# Designing a minibinder for a PPOX class F420-dependent oxidoreductase

The target is a PPOX class F420-dependent oxidoreductase from the Terrabacteria group, possibly a single domain of it. The site spans a largely hydrophobic helix and neighbouring strands and loops with several basic residues.

Target sequence: MINLKQFEKQQYMSVETYRKTGEAVRTPVWFIESNGEFLFNTEETSAKVKRIRRNPAVKIAPCDMRGELKGEFISGTARFLSPEETASAKKIYANKYGLMGKLFELMGNSRKSARVFLSVKPDEGIG

The starting binder is a helical miniprotein of 92 residues: SVEEFKSVLREIALENPNSEIFEAYLREGPEGLKDFFRRLARIPNGMGEDDEDDLDEEEREELEDEIERNASIAEDVFEEIEDEVLAKRAAQ

Structure prediction before any mutation:
Amino acid sequence: MINLKQFEKQQYMSVETYRKTGEAVRTPVWFIESNGEFLFNTEETSAKVKRIRRNPAVKIAPCDMRGELKGEFISGTARFLSPEETASAKKIYANKYGLMGKLFELMGNSRKSARVFLSVKPDEGIG
Amino acid sequence: SVEEFKSVLREIALENPNSEIFEAYLREGPEGLKDFFRRLARIPNGMGEDDEDDLDEEEREELEDEIERNASIAEDVFEEIEDEVLAKRAAQ
């Protein structure tokens, strides 16, 4: 049984993606839960996005701000959100991260790139 | 703007007197604030160790300058309101 409850009341999750060699790379991200899926956003040009485009099979686990795990990894499949899904996700993100999200937006903008939203659908219990 | 940035910092600290950012200020001063902003810049962007290696020298310098500026502003703001925030912590 996959314990999806471990993500409740958590601010960060580690997303494990894979290099061409198969080597795992873990990256902490902010996330929201929506309809049994776990959504995050990142820069479109990030290495994480390149790895996901090549291999959408990922693992996720709750973690702290430093990436130290607070639970166990579960397997999932990543996909990119449609524009409509992105708009909905942004509203939920704003509610969950509130002032910290606003602080991030105000920190500086010297070289921001376009952002994309992704969904991780757990491989068990969905479908 | 800088004024909006200061306003959000005040709001975070006064509405959340046990916030991670204010605690970093109390515990470690400017170094704690730099560490906090460094981590915050990485997490919302989803940058892992691998992504940091992709930054060129100019990009790394810009990021460090941003962190130092934000930490300096936050230190000044928190020094100004420290007594008020601490009073709110005591009332909880």

All structures and outcomes here are computed, with a predicted interface score standing in for laboratory measurement. Each mutant is compared with the parent sequence, meaning the best design so far.

## Helices 1 to 3 and the target's hydrophobic face

What does F37→Y/G46→D do?

It is predicted to destabilize the complex severely. In the parent sequence, F37 of binder helix 3 rests against target M107, and the backbone of loop residue G46 hydrogen-bonds to target K48. The mutant cannot be placed reliably. A hydroxyl beside methionine or a carboxylate in a tight loop could each be responsible.

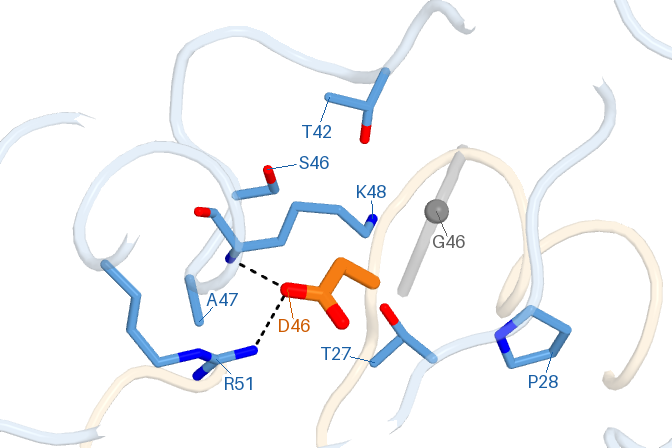
G46→D near target T42, K48 and R51, with the old side chain gray, the new one orange and target residues blue. The close-ups each come from a single predicted structure, whose polar contacts are dashed; the discussion ignores those that don't recur across predictions.

How does E4→K/E15→I/E20→K fare?

The modelled interface deteriorates. E4 of helix 1 lies against target L106, while E15 only grazes target L99, and E20 of helix 2 grazes target Y12 and M65. The mutant's pose is uncertain, but losing acidic residues and adding lysines may suit this basic site poorly.

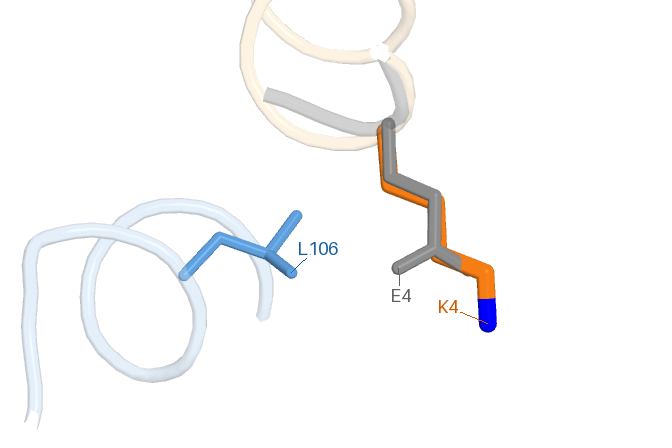
E4→K beside target L106, with the mutant overlaid on the earlier design's pose.

What happens with I43→V/P44→G in helix 3?

This mutant is superior by the score and becomes the parent sequence. Valine keeps isoleucine's contacts with target Y12, P28, W30 and M65, though not V29. Glycine gives up proline's contacts with target W30 and F104 but retains the backbone hydrogen bond to R115. New backbone bonds link binder N45 to target R115 and binder G46 to target T42, while binder L40 reaches target L103. Together, the smaller residues may let this segment settle closer.

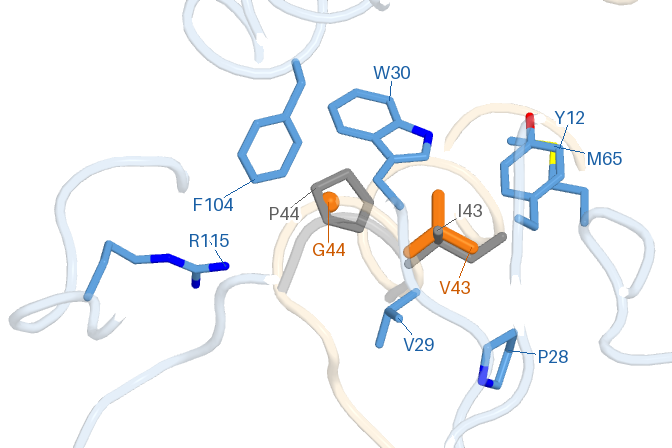
I43→V/P44→G among target Y12, P28, W30, M65, F104 and R115.

What follows from I12→Y/V43→Q?

The modelled interface deteriorates sharply, and no dependable pose emerges. Binder I12 had nestled against target L99, M100 and L103, and V43 against the patch around target W30. Both substitutions put larger, more polar groups on greasy surfaces, a plausible cost that cannot be divided between them.

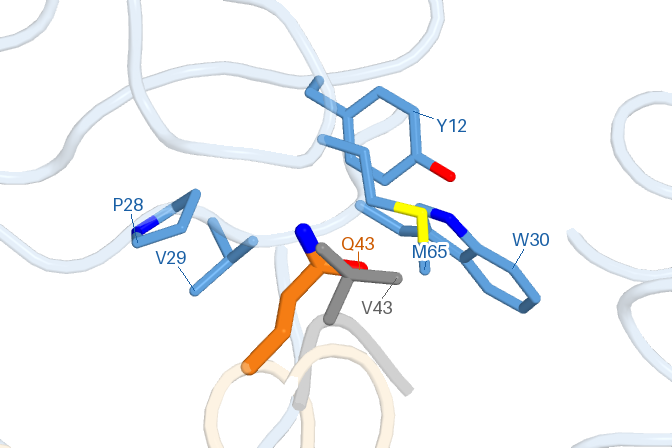
V43→Q beside target Y12, P28, V29, W30 and M65.

## Helix 5 and the helices at the interface

Does R60→E in helix 5 matter?

It is predicted to destabilize the complex, although neither residue makes a lasting target contact. Binder D51 gains a salt bridge to target R19, but the recently gained backbone bonds to target R115 and T42 disappear, as does binder L40's contact with M100. Any effect appears indirect, and the contacts do not reveal its cause.

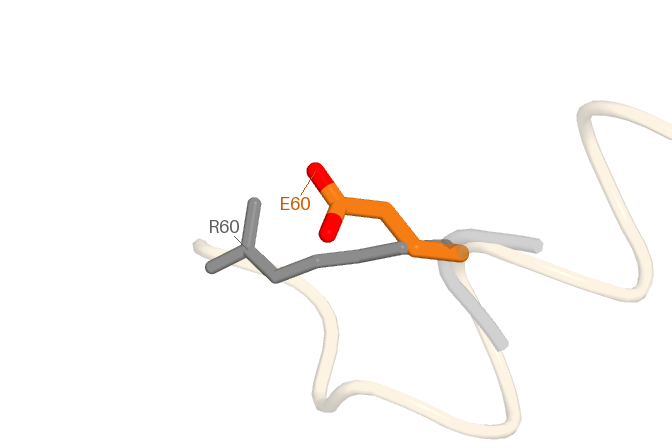
R60→E, with no target residue close enough to draw.

What about I12→W alone?

The mutant is inferior by the score. Tryptophan touches the same target residues as isoleucine, L99, M100 and L103, but binder F36 loses target M100 and binder N45 loses its bond to R115. As with tyrosine, an aromatic ring may be too bulky here.

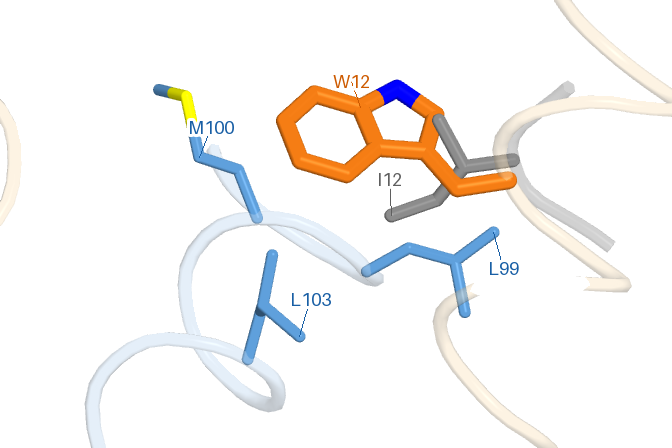
I12→W against target L99, M100 and L103.

How does the complex respond to E11→M/F36→L/D50→I?

The modelled interface deteriorates greatly. Methionine touches target L99 just as glutamate did, and leucine keeps F36's contact with target M65 but not M100. In helix 4, isoleucine forfeits D50's salt bridges to target R19 and R51, which binder D53 takes over. Binder F37 and L40 also lose target L103, so poorer hydrophobic packing may contribute alongside the missing charge.

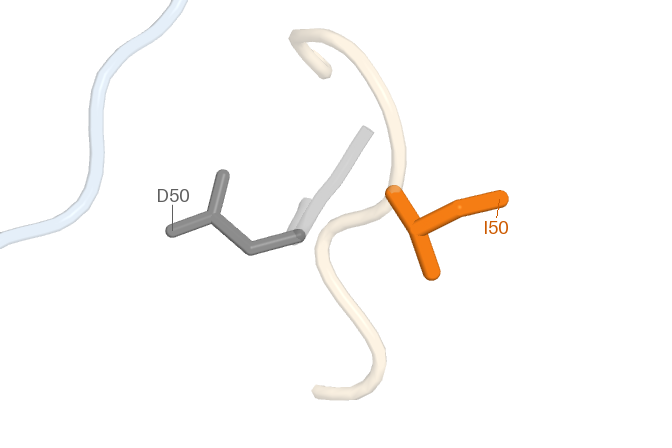
D50→I, with the old binder overlaid on the new pose and no target residue near enough to draw.

## The end of helix 3 and the loop after it

What comes of N45→D/D51→S?

The pair is predicted to destabilize the complex. Aspartate 45 forms salt bridges with target R111 and R115, but loses asparagine's backbone bond to R115 and sits near the like-charged target E43. Serine abandons binder D51's contact with target S46, hydrogen bond to the A47 backbone and salt bridge to K48. The new ion pairs apparently do not repay these costs.

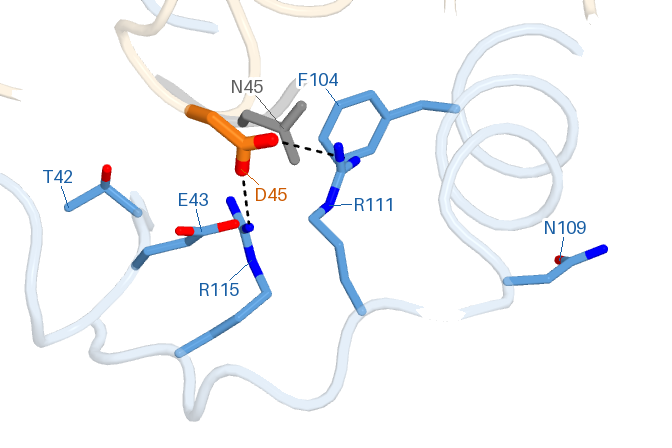
N45→D near target E43, F104, R111 and R115.

Where does R39→V/N45→H/E66→Q leave the design?

It is inferior by the score. Valine still touches target M65 and R66 without arginine's charge conflict, and glutamine in helix 5 bonds to the backbone of target G108, which glutamate only skimmed. Histidine hydrogen-bonds to target E43 but lacks N45's backbone bonds to target T42 and R115. Binder D51 also loses its bonds to target A47 and K48, suggesting that the neighbouring segment shifts.

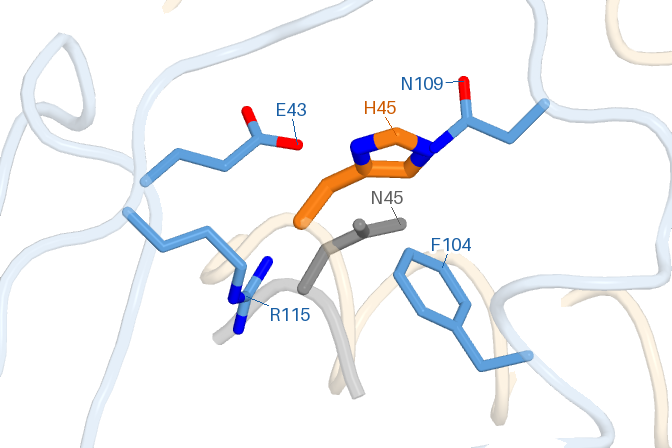
N45→H beside target E43, F104, N109 and R115.

What is the effect of G48→D in the loop?

The modelled interface improves, and the substitution is carried forward. Glycine only brushed target T27 and K48. Aspartate lies against target V25 and T27, hydrogen-bonds to T27 and forms a salt bridge with R51, while binder E49 gains one with target R19. The carboxylate seems well matched to this basic patch, enough to outweigh the lost backbone bonds to target R115 and T42 and binder D51's lost bridge to K48.

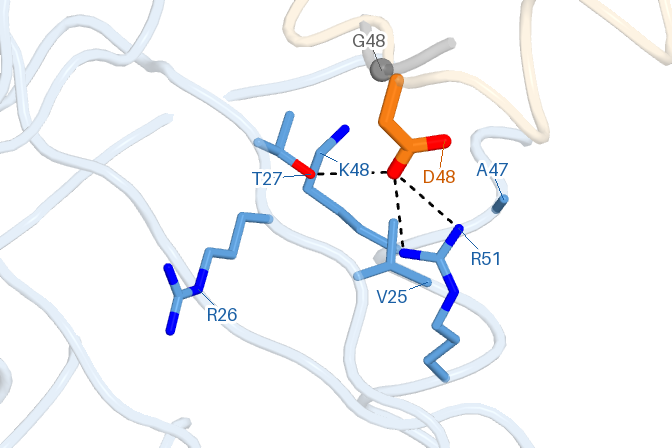
G48→D near target V25, T27, K48 and R51.

And V8→T/R39→D/G46→A?

This mutant is predicted to stabilize the complex and becomes the parent sequence. In helix 1, threonine keeps valine's contacts with target K102 and L103 but drops L99 and L106. Aspartate 39 turns a like-charge encounter with target R66 into a salt bridge. Alanine adds a contact with target T42 while preserving the backbone bond to K48, and binder D51 regains its bridge to that lysine. The charge reversal is an appealing explanation, but no substitution is tested alone.

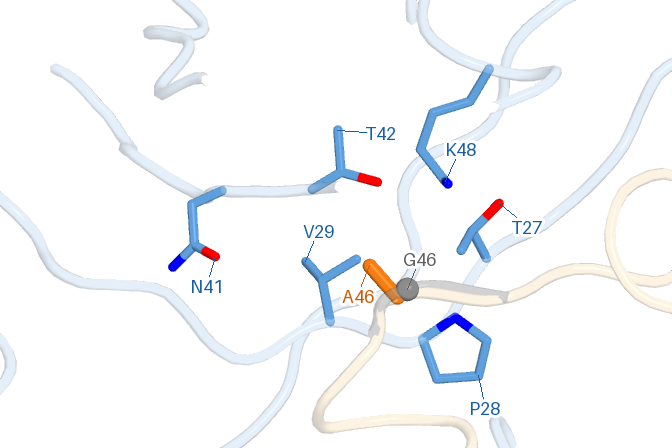
G46→A beside target T27, P28, T42 and K48.

What does A41→V/A46→I bring?

It is far inferior by the score, despite added contacts. Valine in helix 3 leans on target M107, which alanine scarcely reached, and isoleucine extends beyond target T42 and K48 to V29, F40 and N41. Meanwhile binder L40 loses target F104, and binder D51 loses its bridge to K48. Extra bulk may wedge the partners apart, consistent with the earlier aspartate mutant at position 46.

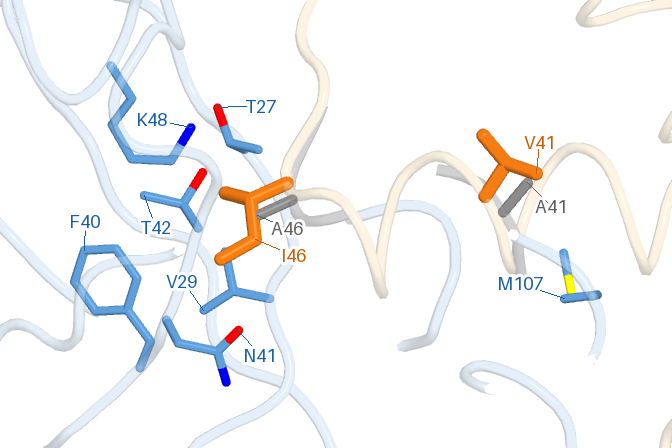
A46→I and A41→V among target V29, F40, N41, T42, K48 and M107.

## The rim, the hydrophobic face and helix 4

How does D35→E/E66→D/R69→S compare?

The modelled interface holds about level, so the parent sequence stays. In helix 3, the longer glutamate forms a salt bridge to target R66 that D35 lacks in this parent. In helix 5, aspartate loosens binder E66's contact with target G108, and position 69 stays free of steady contacts.

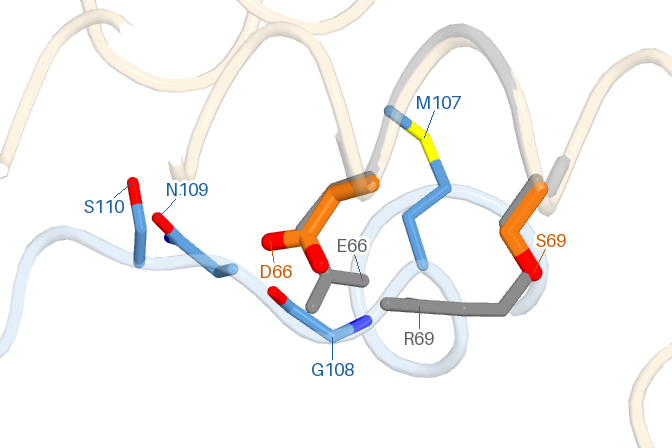
E66→D/R69→S near target M107, G108, N109 and S110.

What does D35→E do by itself?

The score is essentially unchanged. Here the glutamate only skims target R66, and binder E66 picks up target N109. With binder D39 already paired to that arginine, a longer acid nearby may add little.

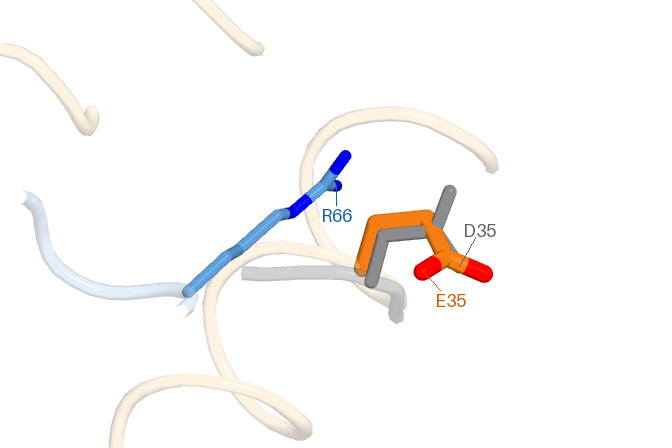
D35→E beside target R66.

What results from F5→L/L40→M?

Predicted stability stays much the same, and neither substitution is kept. In helix 1, leucine retains F5's contact with target L106 but loses L103 and M107, while binder T8 gains L106. Methionine keeps L40's contacts with target W30, M65, M100 and M107, but not L103 or F104. This face seems to tolerate some exchange among hydrophobic side chains.

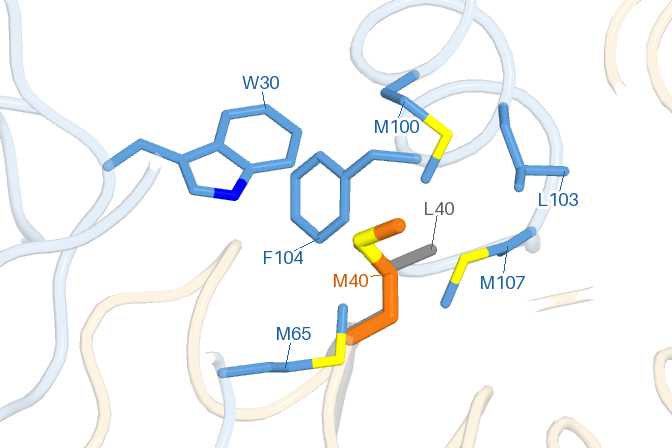
L40→M among target W30, M65, M100, L103, F104 and M107.

What happens with E49→H in helix 4?

It is predicted to destabilize the complex strongly. Glutamate's salt bridge to target R19 vanishes, and histidine finds no stable partner. Although binder E66 gains a hydrogen bond to target S110, binder I12, F36 and V43 lose target M100, M65 and V29, respectively. The acid may therefore help position the whole binder.

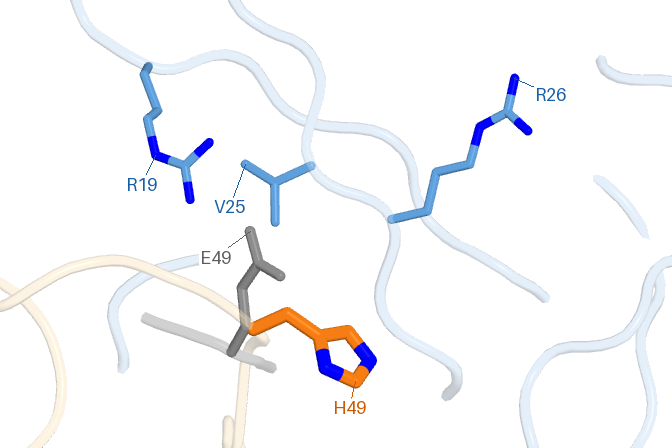
E49→H near target R19, V25 and R26.

How do F5→L/D35→E behave together?

The mutant scores on a par with the parent sequence, which is retained. Leucine again keeps only target L106, and binder T8 joins it there. Glutamate bridges to target R66, again without an evident net gain.

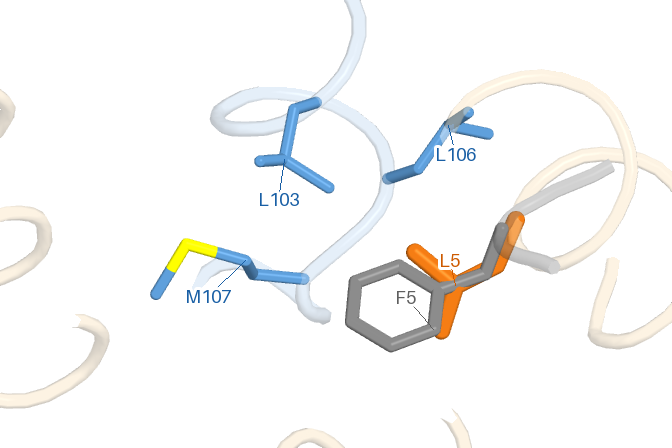
F5→L beside target L103, L106 and M107.

## What the predictions favor

The best design carries V8→T/R39→D/I43→V/P44→G/G46→A/G48→D. It is far superior to the start by the score, and its interface is predicted with confidence.

Its sequence is: SVEEFKSTLREIALENPNSEIFEAYLREGPEGLKDFFRDLARVGNAMDEDDEDDLDEEEREELEDEIERNASIAEDVFEEIEDEVLAKRAAQ

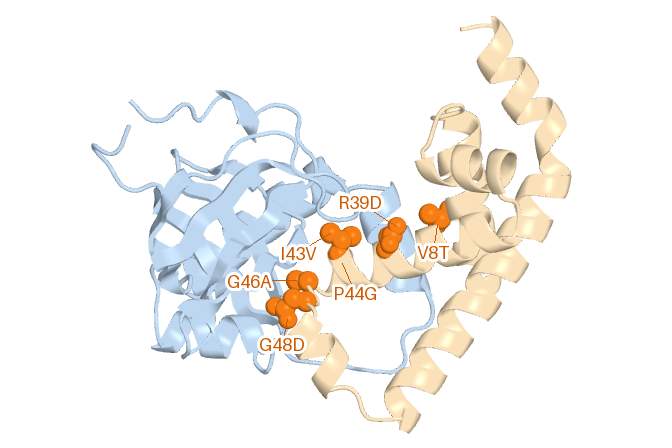
The whole final complex, with the target pale blue, the binder pale orange and side chains that differ from the start as orange spheres.

The predictions favor hydrophobic side chains at binder positions 5, 12, 36, 37 and 40, covering the target's L99 to M107 helix and nearby W30 and M65. Leucine at 5 and methionine at 40 are tolerated, while isoleucine outperforms aromatic rings at 12. Compact residues suit the end of helix 3 and its loop: valine at 43, glycine at 44 and alanine at 46, with asparagine retained at 45.

They also favor acids facing the target's basic residues: binder D48, E49 and D50 toward R19 and R51, D51 toward K48, and D39 toward R66. Single substitutions support D48 and E49 most directly. The changes to avoid, by these predictions, are removing those acids, enlarging positions 12 or 46, making position 43 polar, and reversing the charge of binder R60, even though it lies off the interface.